Q: Which surface of the target does this antibody Fv cover?

A: It covers a helical face and nearby loops and strands of a bacterial RelE/ParE family toxin, from a type II toxin-antitoxin system.

Q: Here is the toxin: MTYQIEYTESAIDDIAYFKKYERVLIVTAIEEQLTYEPIREVRNRKPMGANALARWEVRVGKYRIFYDVEVLDRVVLIKAVGWKAHNTLYIRGKEYPL

And here is the starting Fv: VH: QVQLVQSGAEVKKPGASVKVSCKAFGYNFRYSIIHWVRQAPGQGLEWVGWISASFGFSNYAQKFQGRVTMTRDTSISTAYMELSRLRSDDTAVYYCARLNPEDLNLDIWGQGTMVTVSS VL: DIQMTQSPSSVSASVGDRVTIACRASESVESYLNWYQQRPGKAPQLLIYAASSLQSGVPSRFSGSGSGTDFTLTINSLQPEDFATYYCQQSDSEPLTFGGGTKLEIK

The predicted pose of the binder on its target:
Amino acid sequence: MTYQIEYTESAIDDIAYFKKYERVLIVTAIEEQLTYEPIREVRNRKPMGANALARWEVRVGKYRIFYDVEVLDRVVLIKAVGWKAHNTLYIRGKEYPL
Amino acid sequence: QVQLVQSGAEVKKPGASVKVSCKAFGYNFRYSIIHWVRQAPGQGLEWVGWISASFGFSNYAQKFQGRVTMTRDTSISTAYMELSRLRSDDTAVYYCARLNPEDLNLDIWGQGTMVTVSS
Amino acid sequence: DIQMTQSPSSVSASVGDRVTIACRASESVESYLNWYQQRPGKAPQLLIYAASSLQSGVPSRFSGSGSGTDFTLTINSLQPEDFATYYCQQSDSEPLTFGGGTKLEIK
């Protein structure tokens, strides 16, 4: 059972901030991890709190991918993409409080 | 079980090319990123580059630009590294290794392929 | 490029000893630092990732510490199978770079 991966305009802009090799890594990881079972909680993939960027987060090294899942329609919507440095989340170079 | 199995040892003359293969078992190669790392006799590890199995995109260390080509055939779960215009200081064991994207480490390594370049 | 400097280049020690190996990065790699063990004639094997996390199946006598530019691998109570070469490697940015290695020999 596969999910379609969709991106918000904001998430596309977030991804565009990264260098090409980073974008390839991020998109590859999104496809690998979220095409099947995107709502299965594992070490690097967890649900978020009510006031978060999205309902789910997947971790890929220093990168953070925030997504929602529409289970009935089988759609994963990528909402934001950032990275952590010094225990702080950055999106397009700006600190984002969680 | 997850493993990477490489092609056998090669002996080449200067100026020739070599193509090393790396076949994946026990996981979905399509989503894989395969790194290549070499080690000259008695020396340390040197990163050569990587290839994305999904996209076929590759990135090479500057030292190898223009001499290395990385390809893959997803139908047989195999990555390739070809090094051209060989010289004696290319004599090394060439390893393929799988990137674990979760923590950005090389968690599964092939057994290595000895490439000897001699007159 | 981020240069990785390991010290010492070799160390001679006895079974049961405690050994410490240092790795220094030329610029911060935060915690994106891996350690590999390579036995003679064998491929490297991942030992520690993210500076301090043990790979599955690695004995608890191995530990890693550090962040930023200075990192340490510690082996407590050396065993005969620990005599090998150890490499640090940063995965913060490309090109990926390795330290020069530390060869651990039996005294």
């Amino acid at each position: 059972m596969t999910y379609q991966i969709e991106y918000t305009e904001s998430a596309i802009d977030d991804i565009a901030y990264f260098k090409k090799y980073e974008r390839v890594l991020i998109v590859t990881a999104i496809e690998e991890q979220l095409t099947y079972e995107p709502i299965r909680e594992v070490r690097n993939r967890k649900p978020m709190g009510a006031n978060a960027l999205a309902r789910w987060e997947v971790r890929v090294g220093k990168y953070r991918i925030f997504y929602d899942v529409e289970v009935l329609d089988r759609v994963v919507l990528i909402k934001a993409v950032g990275w952590k440095a010094h225990n702080t989340l950055y999106i397009r170079g700006k600190e984002y409080p969680l | 079980q997850v493993q990477l199995v490489q092609s056998g040892a090669e002996v080449k003359k200067p100026g020739a090319s070599v193509k090393v293969s790396c076949k994946a078992f026990g996981y979905n190669f399509r989503y894989s990123i395969i790194h290549w790392v070499r080690q000259a006799p008695g020396q340390g590890l040197e990163w050569v580059g990587w290839i994305s199995a999904s996209f076929g995109f590759s990135n090479y260390a500057q030292k190898f630009q223009g001499r290395v080509t990385m390809t893959r055939d997803t139908s047989i779960s195999t990555a390739y590294m070809e090094l051209s215009r060989l010289r004696s200081d290319d004599t090394a064991v060439y390893y393929c290794a799988r990137l674990n994207p979760e923590d950005l480490n090389l968690d599964i390594w092939g057994q290595g392929t000895m490439v000897t370049v001699s007159s | 490029d981020i240069q990785m400097t390991q010290s010492p280049s070799s160390v001679s020690a006895s079974v049961g000893d405690r050994v410490t190996i240092a790795c220094r990065a030329s610029e911060s790699v935060e915690s994106y630092l891996n350690w590999y063990q390579q036995r003679p004639g064998k491929a490297p094997q991942l030992l520690i990732y993210a500076a301090s996390s043990l790979q599955s199946g690695v004995p608890s006598r191995f530990s890693g510490s550090g962040s930023g530019t200075d990192f340490t691998l510690t082996i407590n109570s050396l065993q005969p199978e620990d005599f090998a070469t150890y490499y640090c490697q940063q995965s913060d940015s490309e090109p990926l770079t390795f330290g020069g290695g530390t060869k651990l020999e039996i005294k």

How should I read the comparisons?

A: All structures and outcomes are computed predictions, not laboratory measurements. Each step mutates the reference, the best design so far, and is compared with it. Numbering is sequential along each chain.

Q: What does VL Y32R do in CDR-L1?

A: Predicted binding is much weaker. The tyrosine lies against toxin Gly61 and Lys62 and hydrogen-bonds to the Lys62 backbone, while the arginine variant has no reliable placement. Losing the ring and putting positive charge beside a lysine may both hurt.

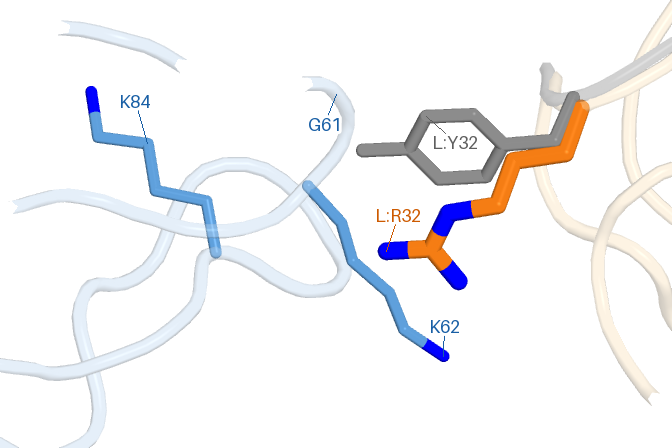
VL Y32R is overlaid on the reference pose near toxin Gly61 and Lys62, with the old side chain gray, the new orange and toxin residues blue. These views use one predicted model apiece and draw its polar contacts as dashes; the description keeps to bonds found in a majority of the models.

Q: And VH L104N, in CDR-H3?

A: It ranks far lower. Leucine touches toxin Leu25 and Gly61, a spot that probably suits a hydrocarbon better than a polar amide. The variant's pose is uncertain.

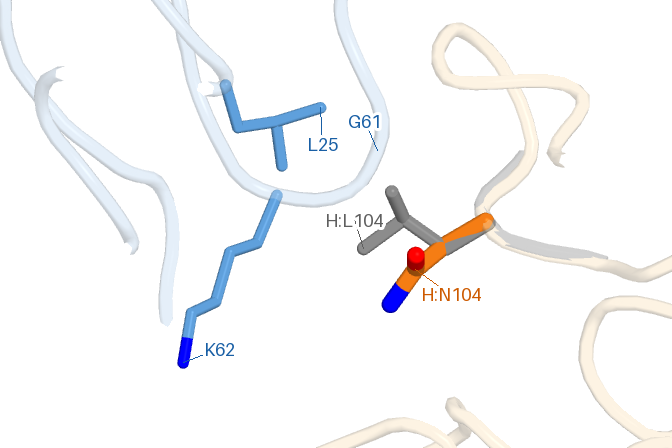
VH L104N is overlaid on the reference pose near toxin Leu25 and Gly61.

Q: What about VH I33T in CDR-H1?

A: It is predicted to bind much worse. Isoleucine rests on Leu25 and Thr28 of the toxin helix. The smaller, more polar threonine may cover them poorly, though its contacts are unresolved.

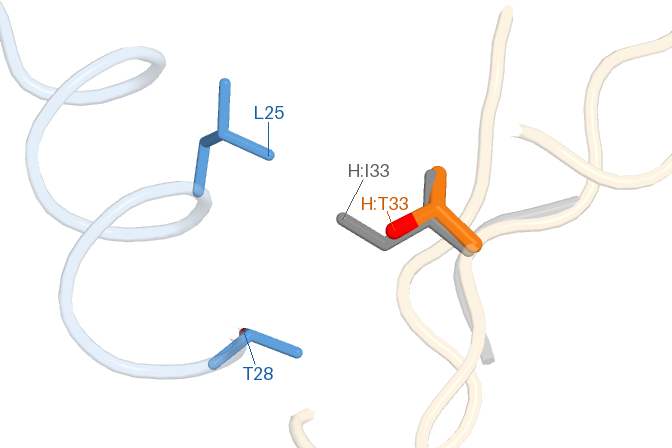
VH I33T is overlaid on the reference pose beside toxin Leu25 and Thr28.

Q: How does VL S93D fare in CDR-L3?

A: It is predicted to be harmless, ranking about level, and is not kept. Serine has no steady partner, whereas aspartate hydrogen-bonds to toxin Tyr21, which VH Phe57 now also touches. Added contacts need not improve a design.

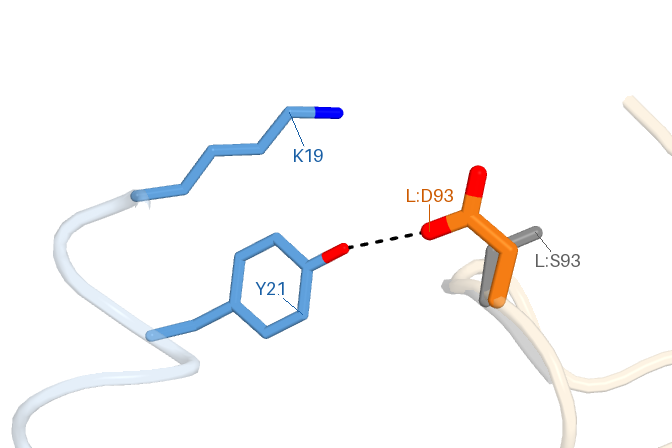
VL S93D appears with toxin Lys19 and Tyr21.

Q: And VH D103Q in CDR-H3?

A: Predicted binding is weaker. Aspartate forms a salt bridge with toxin Arg43, which neutral glutamine cannot reproduce. That may be the cost, but no dependable pose emerges.

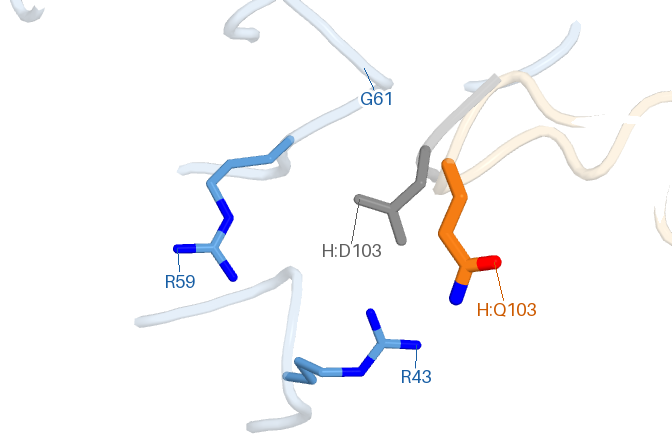
VH D103Q appears with toxin Arg43, Arg59 and Gly61.

Q: What happens with VH Y31K in CDR-H1?

A: It is predicted to be very harmful. Tyrosine lies against toxin Glu31 and Glu32. Lysine looks like a match for those acids, yet the variant cannot be placed reliably, suggesting that the ring's broad surface matters more than charge.

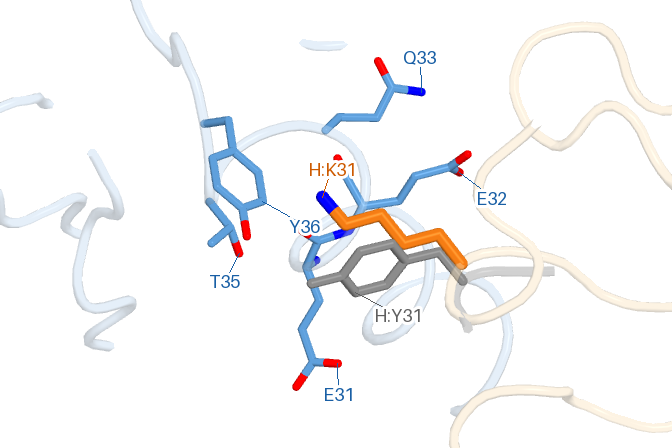
VH Y31K is overlaid on the reference pose near toxin Glu31 and Glu32.

Q: And VH F55S, in CDR-H2?

A: This ranks lower. Phenylalanine covers toxin Val27 and Thr28. Serine is probably too small and polar to do so, although its position is uncertain.

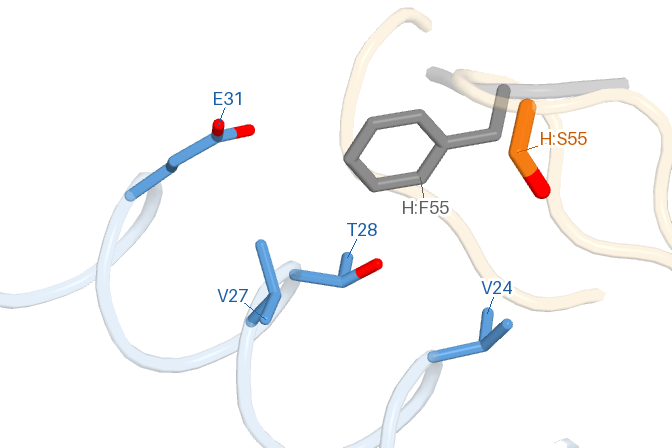
VH F55S appears with toxin Val24, Val27 and Thr28.

Q: What if VH Y31K and VL Y32T come together?

A: The pair is predicted to bind much worse. It removes the rings that meet toxin Glu31 and Glu32 and toxin Gly61 and Lys62, leaving no trustworthy pose. VH Y31K already ranks far lower alone, so threonine's share is unknown.

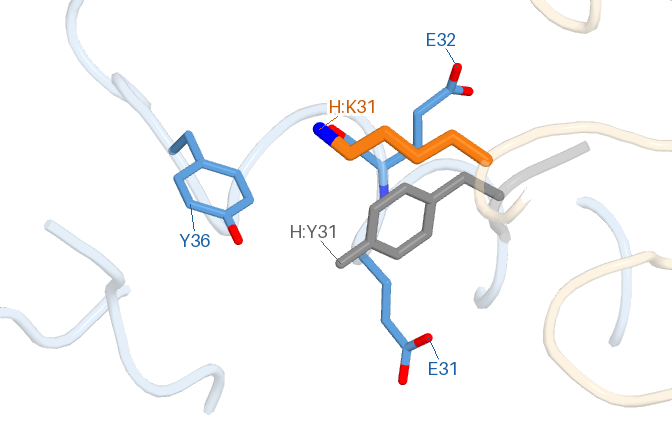
VH Y31K from this pair is overlaid on the reference pose near toxin Glu31 and Glu32.

Q: How about VL E94L in CDR-L3?

A: Predicted binding is stronger, and this becomes the reference. Both side chains touch toxin Tyr21, but leucine plausibly makes a better neighbor for the ring than a carboxylate. VH Phe57 also reaches that tyrosine, while VL Tyr32 loses its hydrogen bond to toxin Lys62.

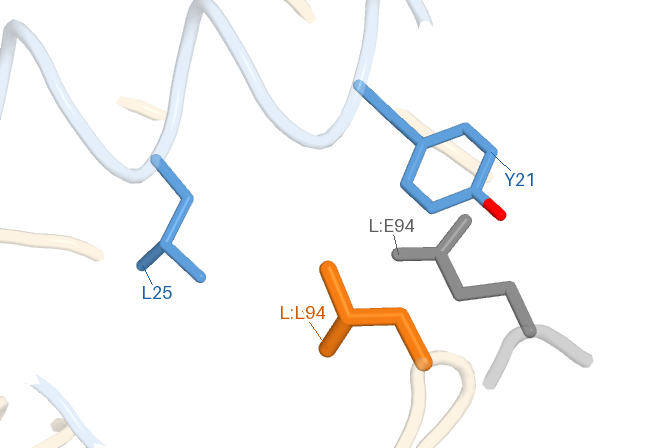
VL E94L appears with toxin Tyr21 and Leu25.

Q: What does VH P101R do in CDR-H3?

A: It ranks lower. Proline touches toxin Glu32 and Gln33 and shares a backbone hydrogen bond with Gly61. Arginine instead lies along the helix and forms a salt bridge with Glu32. VL gains polar contacts to toxin Lys62, but VH Ile33 and Ser52 let go of toxin Thr28. The losses may outweigh the gains.

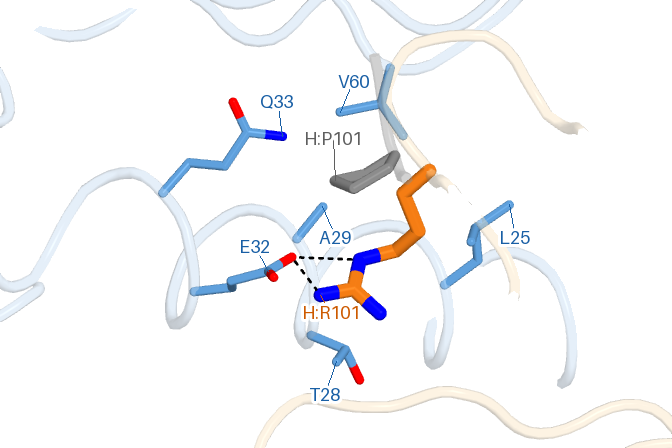
VH P101R appears with toxin Leu25, Thr28, Ala29 and Glu32.

Q: And VH L104W?

A: Predicted binding is far weaker. Tryptophan may be too bulky for leucine's place against toxin Leu25 and Gly61, though there is no firm pose to confirm it.

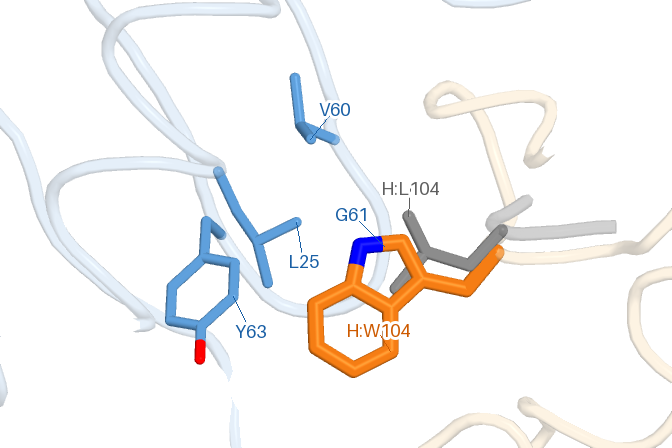
VH L104W appears with toxin Leu25, Val60, Gly61 and Tyr63.

Q: What about VH L104H?

A: It too ranks far lower, with its placement unresolved. Taken with asparagine and tryptophan, histidine suggests that the site by toxin Leu25 needs both leucine's shape and its nonpolar character.

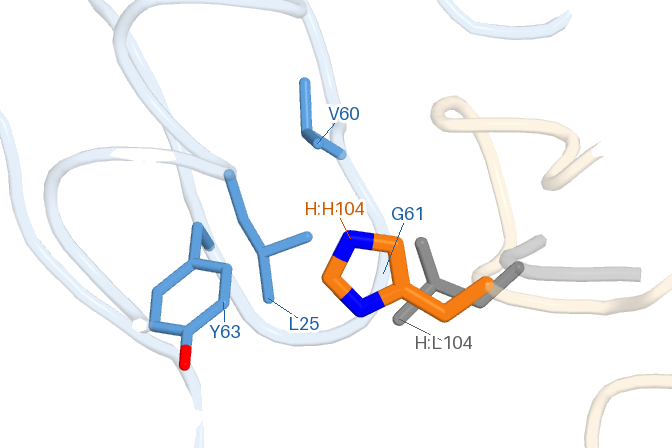
VH L104H appears with toxin Leu25, Val60, Gly61 and Tyr63.

Q: How does VH S52H/L104N fare?

A: It is predicted to be very harmful. In the reference, Ser52 of CDR-H2 hydrogen-bonds to toxin Thr28, and VH Leu104 meets toxin Leu25. The new contacts are unclear, but losing leucine could suffice, so histidine cannot be judged.

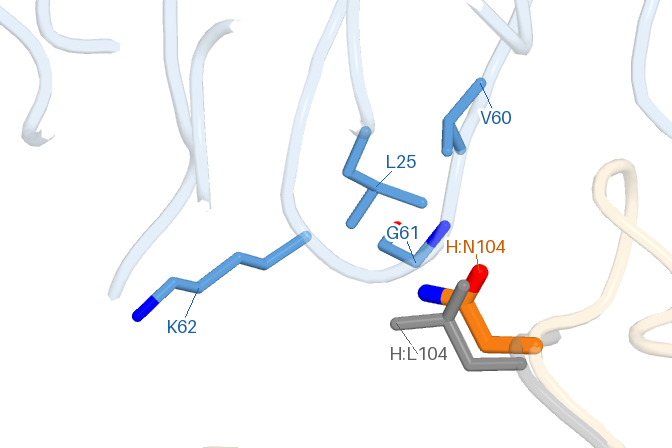
VH L104N from this pair is overlaid on the reference pose near toxin Leu25 and Gly61.

Q: And VH F57E/D103Q?

A: This is predicted to bind better, and both mutations join the reference. In CDR-H2, Phe57 touches toxin Lys20, Tyr21 and Val24; glutamate keeps Val24 and forms a salt bridge with Lys20. VH His35 gains packing and a hydrogen bond with toxin Tyr21, while toxin Thr28 trades VH Ile33, Ser52 and Phe55 for VH Tyr31.

VH Asp103 has no steady partner in this reference, nor does glutamine, which may explain why that mutation is now tolerated. The new salt bridge plausibly helps, but this step isolates neither mutation.

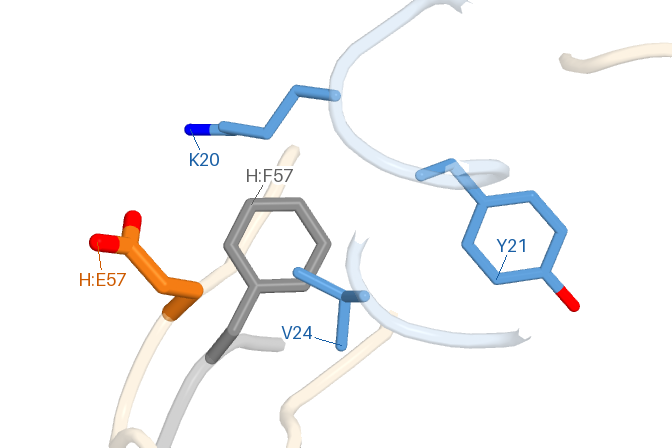
VH F57E appears with toxin Lys20, Tyr21 and Val24.

Q: What comes of VH Y31F/L99F?

A: Predicted binding is much weaker. VH Tyr31 touches toxin Thr28, Glu31 and Glu32, and Leu99 in CDR-H3 touches toxin Leu25. With no reliable pose, the lost hydroxyl, the added bulk or both could be responsible.

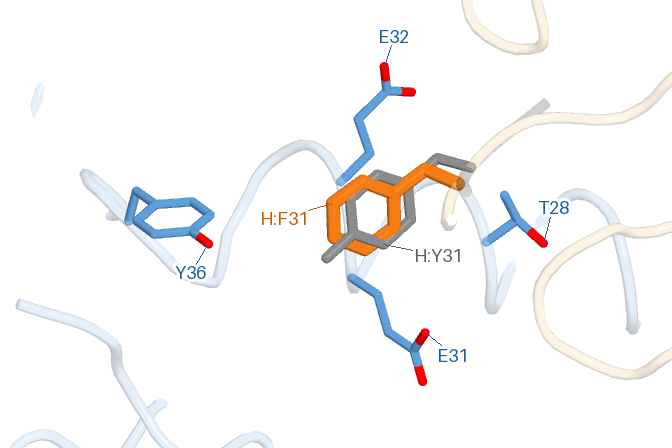
VH Y31F appears with toxin Thr28, Glu31 and Glu32.

Q: And VH S54L, in CDR-H2?

A: It is predicted to be helpful and is carried forward. Serine makes no lasting contact, whereas leucine reaches toxin Thr28, probably covering more of the helix. VH Trp50 also gains contact with toxin Lys20.

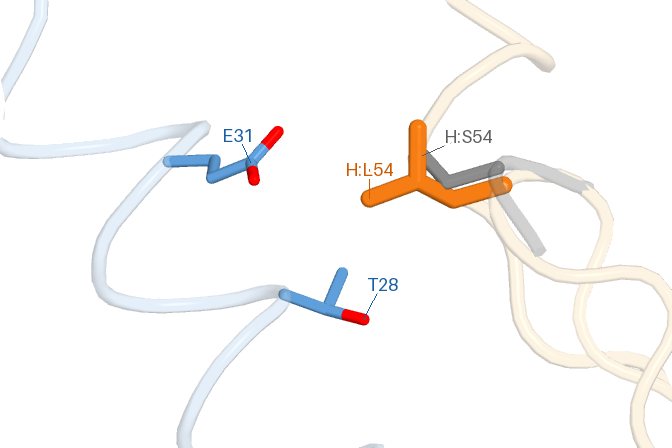
VH S54L appears with toxin Thr28 and Glu31.

Q: What about VH Y31H with VL L94V?

A: Together they rank lower. Histidine keeps toxin Thr28 and Glu32 but loses Glu31, while valine still touches toxin Tyr21. Either smaller side chain may pack less fully.

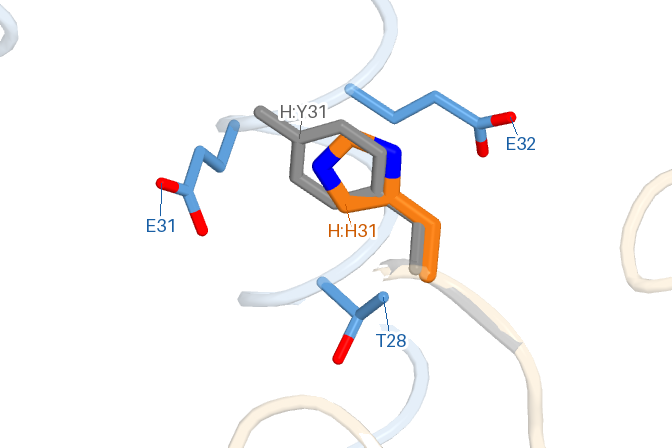
VH Y31H appears with toxin Thr28, Glu31 and Glu32.

Q: And VH H35I, in CDR-H1?

A: It is predicted to bind much worse. Histidine both touches and hydrogen-bonds to toxin Tyr21, while isoleucine makes no steady contact. Other contacts shift along the helix, and gains at toxin Thr28 and Glu31 apparently do not compensate.

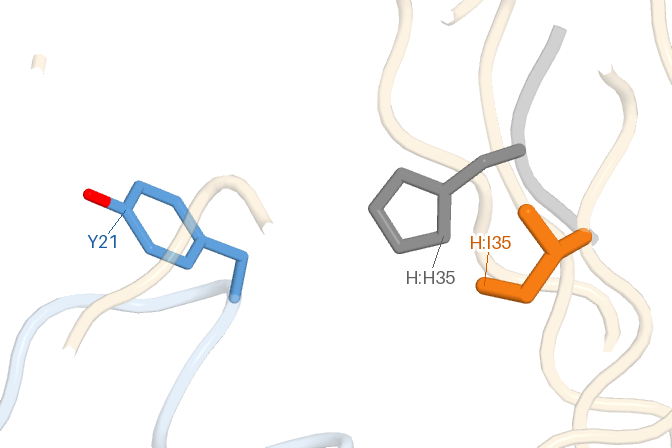
VH H35I appears with toxin Tyr21.

Q: Which design ranks highest overall?

A: The one carrying VH S54L/F57E/D103Q and VL E94L. Its predicted binding is far stronger than the starting design's, and its interface is modelled with confidence.

Its sequence is: VH: QVQLVQSGAEVKKPGASVKVSCKAFGYNFRYSIIHWVRQAPGQGLEWVGWISALFGESNYAQKFQGRVTMTRDTSISTAYMELSRLRSDDTAVYYCARLNPEQLNLDIWGQGTMVTVSS VL: DIQMTQSPSSVSASVGDRVTIACRASESVESYLNWYQQRPGKAPQLLIYAASSLQSGVPSRFSGSGSGTDFTLTINSLQPEDFATYYCQQSDSLPLTFGGGTKLEIK

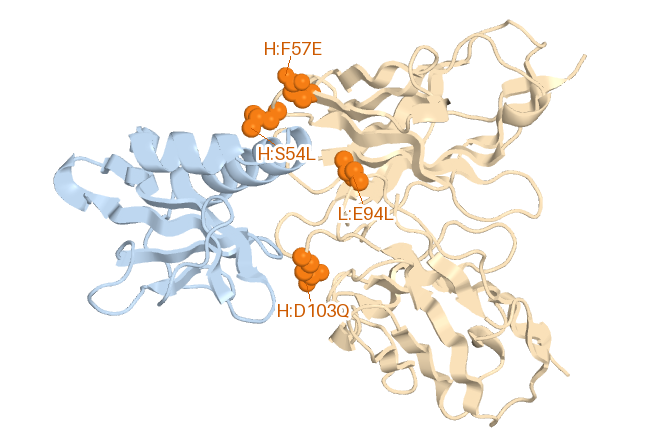
The whole complex shows the toxin in pale blue and the Fv in pale orange, with VH S54L/F57E/D103Q and VL E94L as orange spheres.

Q: So what does this target want from a binder?

A: The predictions favor nonpolar and aromatic cover along the toxin helix: VH Ile33, Leu99 and Leu104 around toxin Leu25, VH Trp50 and Phe55 by toxin Val24, VH Leu54 on toxin Thr28, and VL Leu94 on toxin Tyr21. They favor tyrosines at VH 31 and VL 32, facing the toxin's glutamates and Lys62 respectively. Polar residues fit where they have a partner, as VH His35 does with toxin Tyr21 and, less certainly, VH Glu57 with toxin Lys20.

They disfavor polar or bulky replacements for VH Leu104, small polar residues at VH 33 and 55, and giving up either tyrosine or VH Pro101 for a positive charge, even where an acid lies nearby.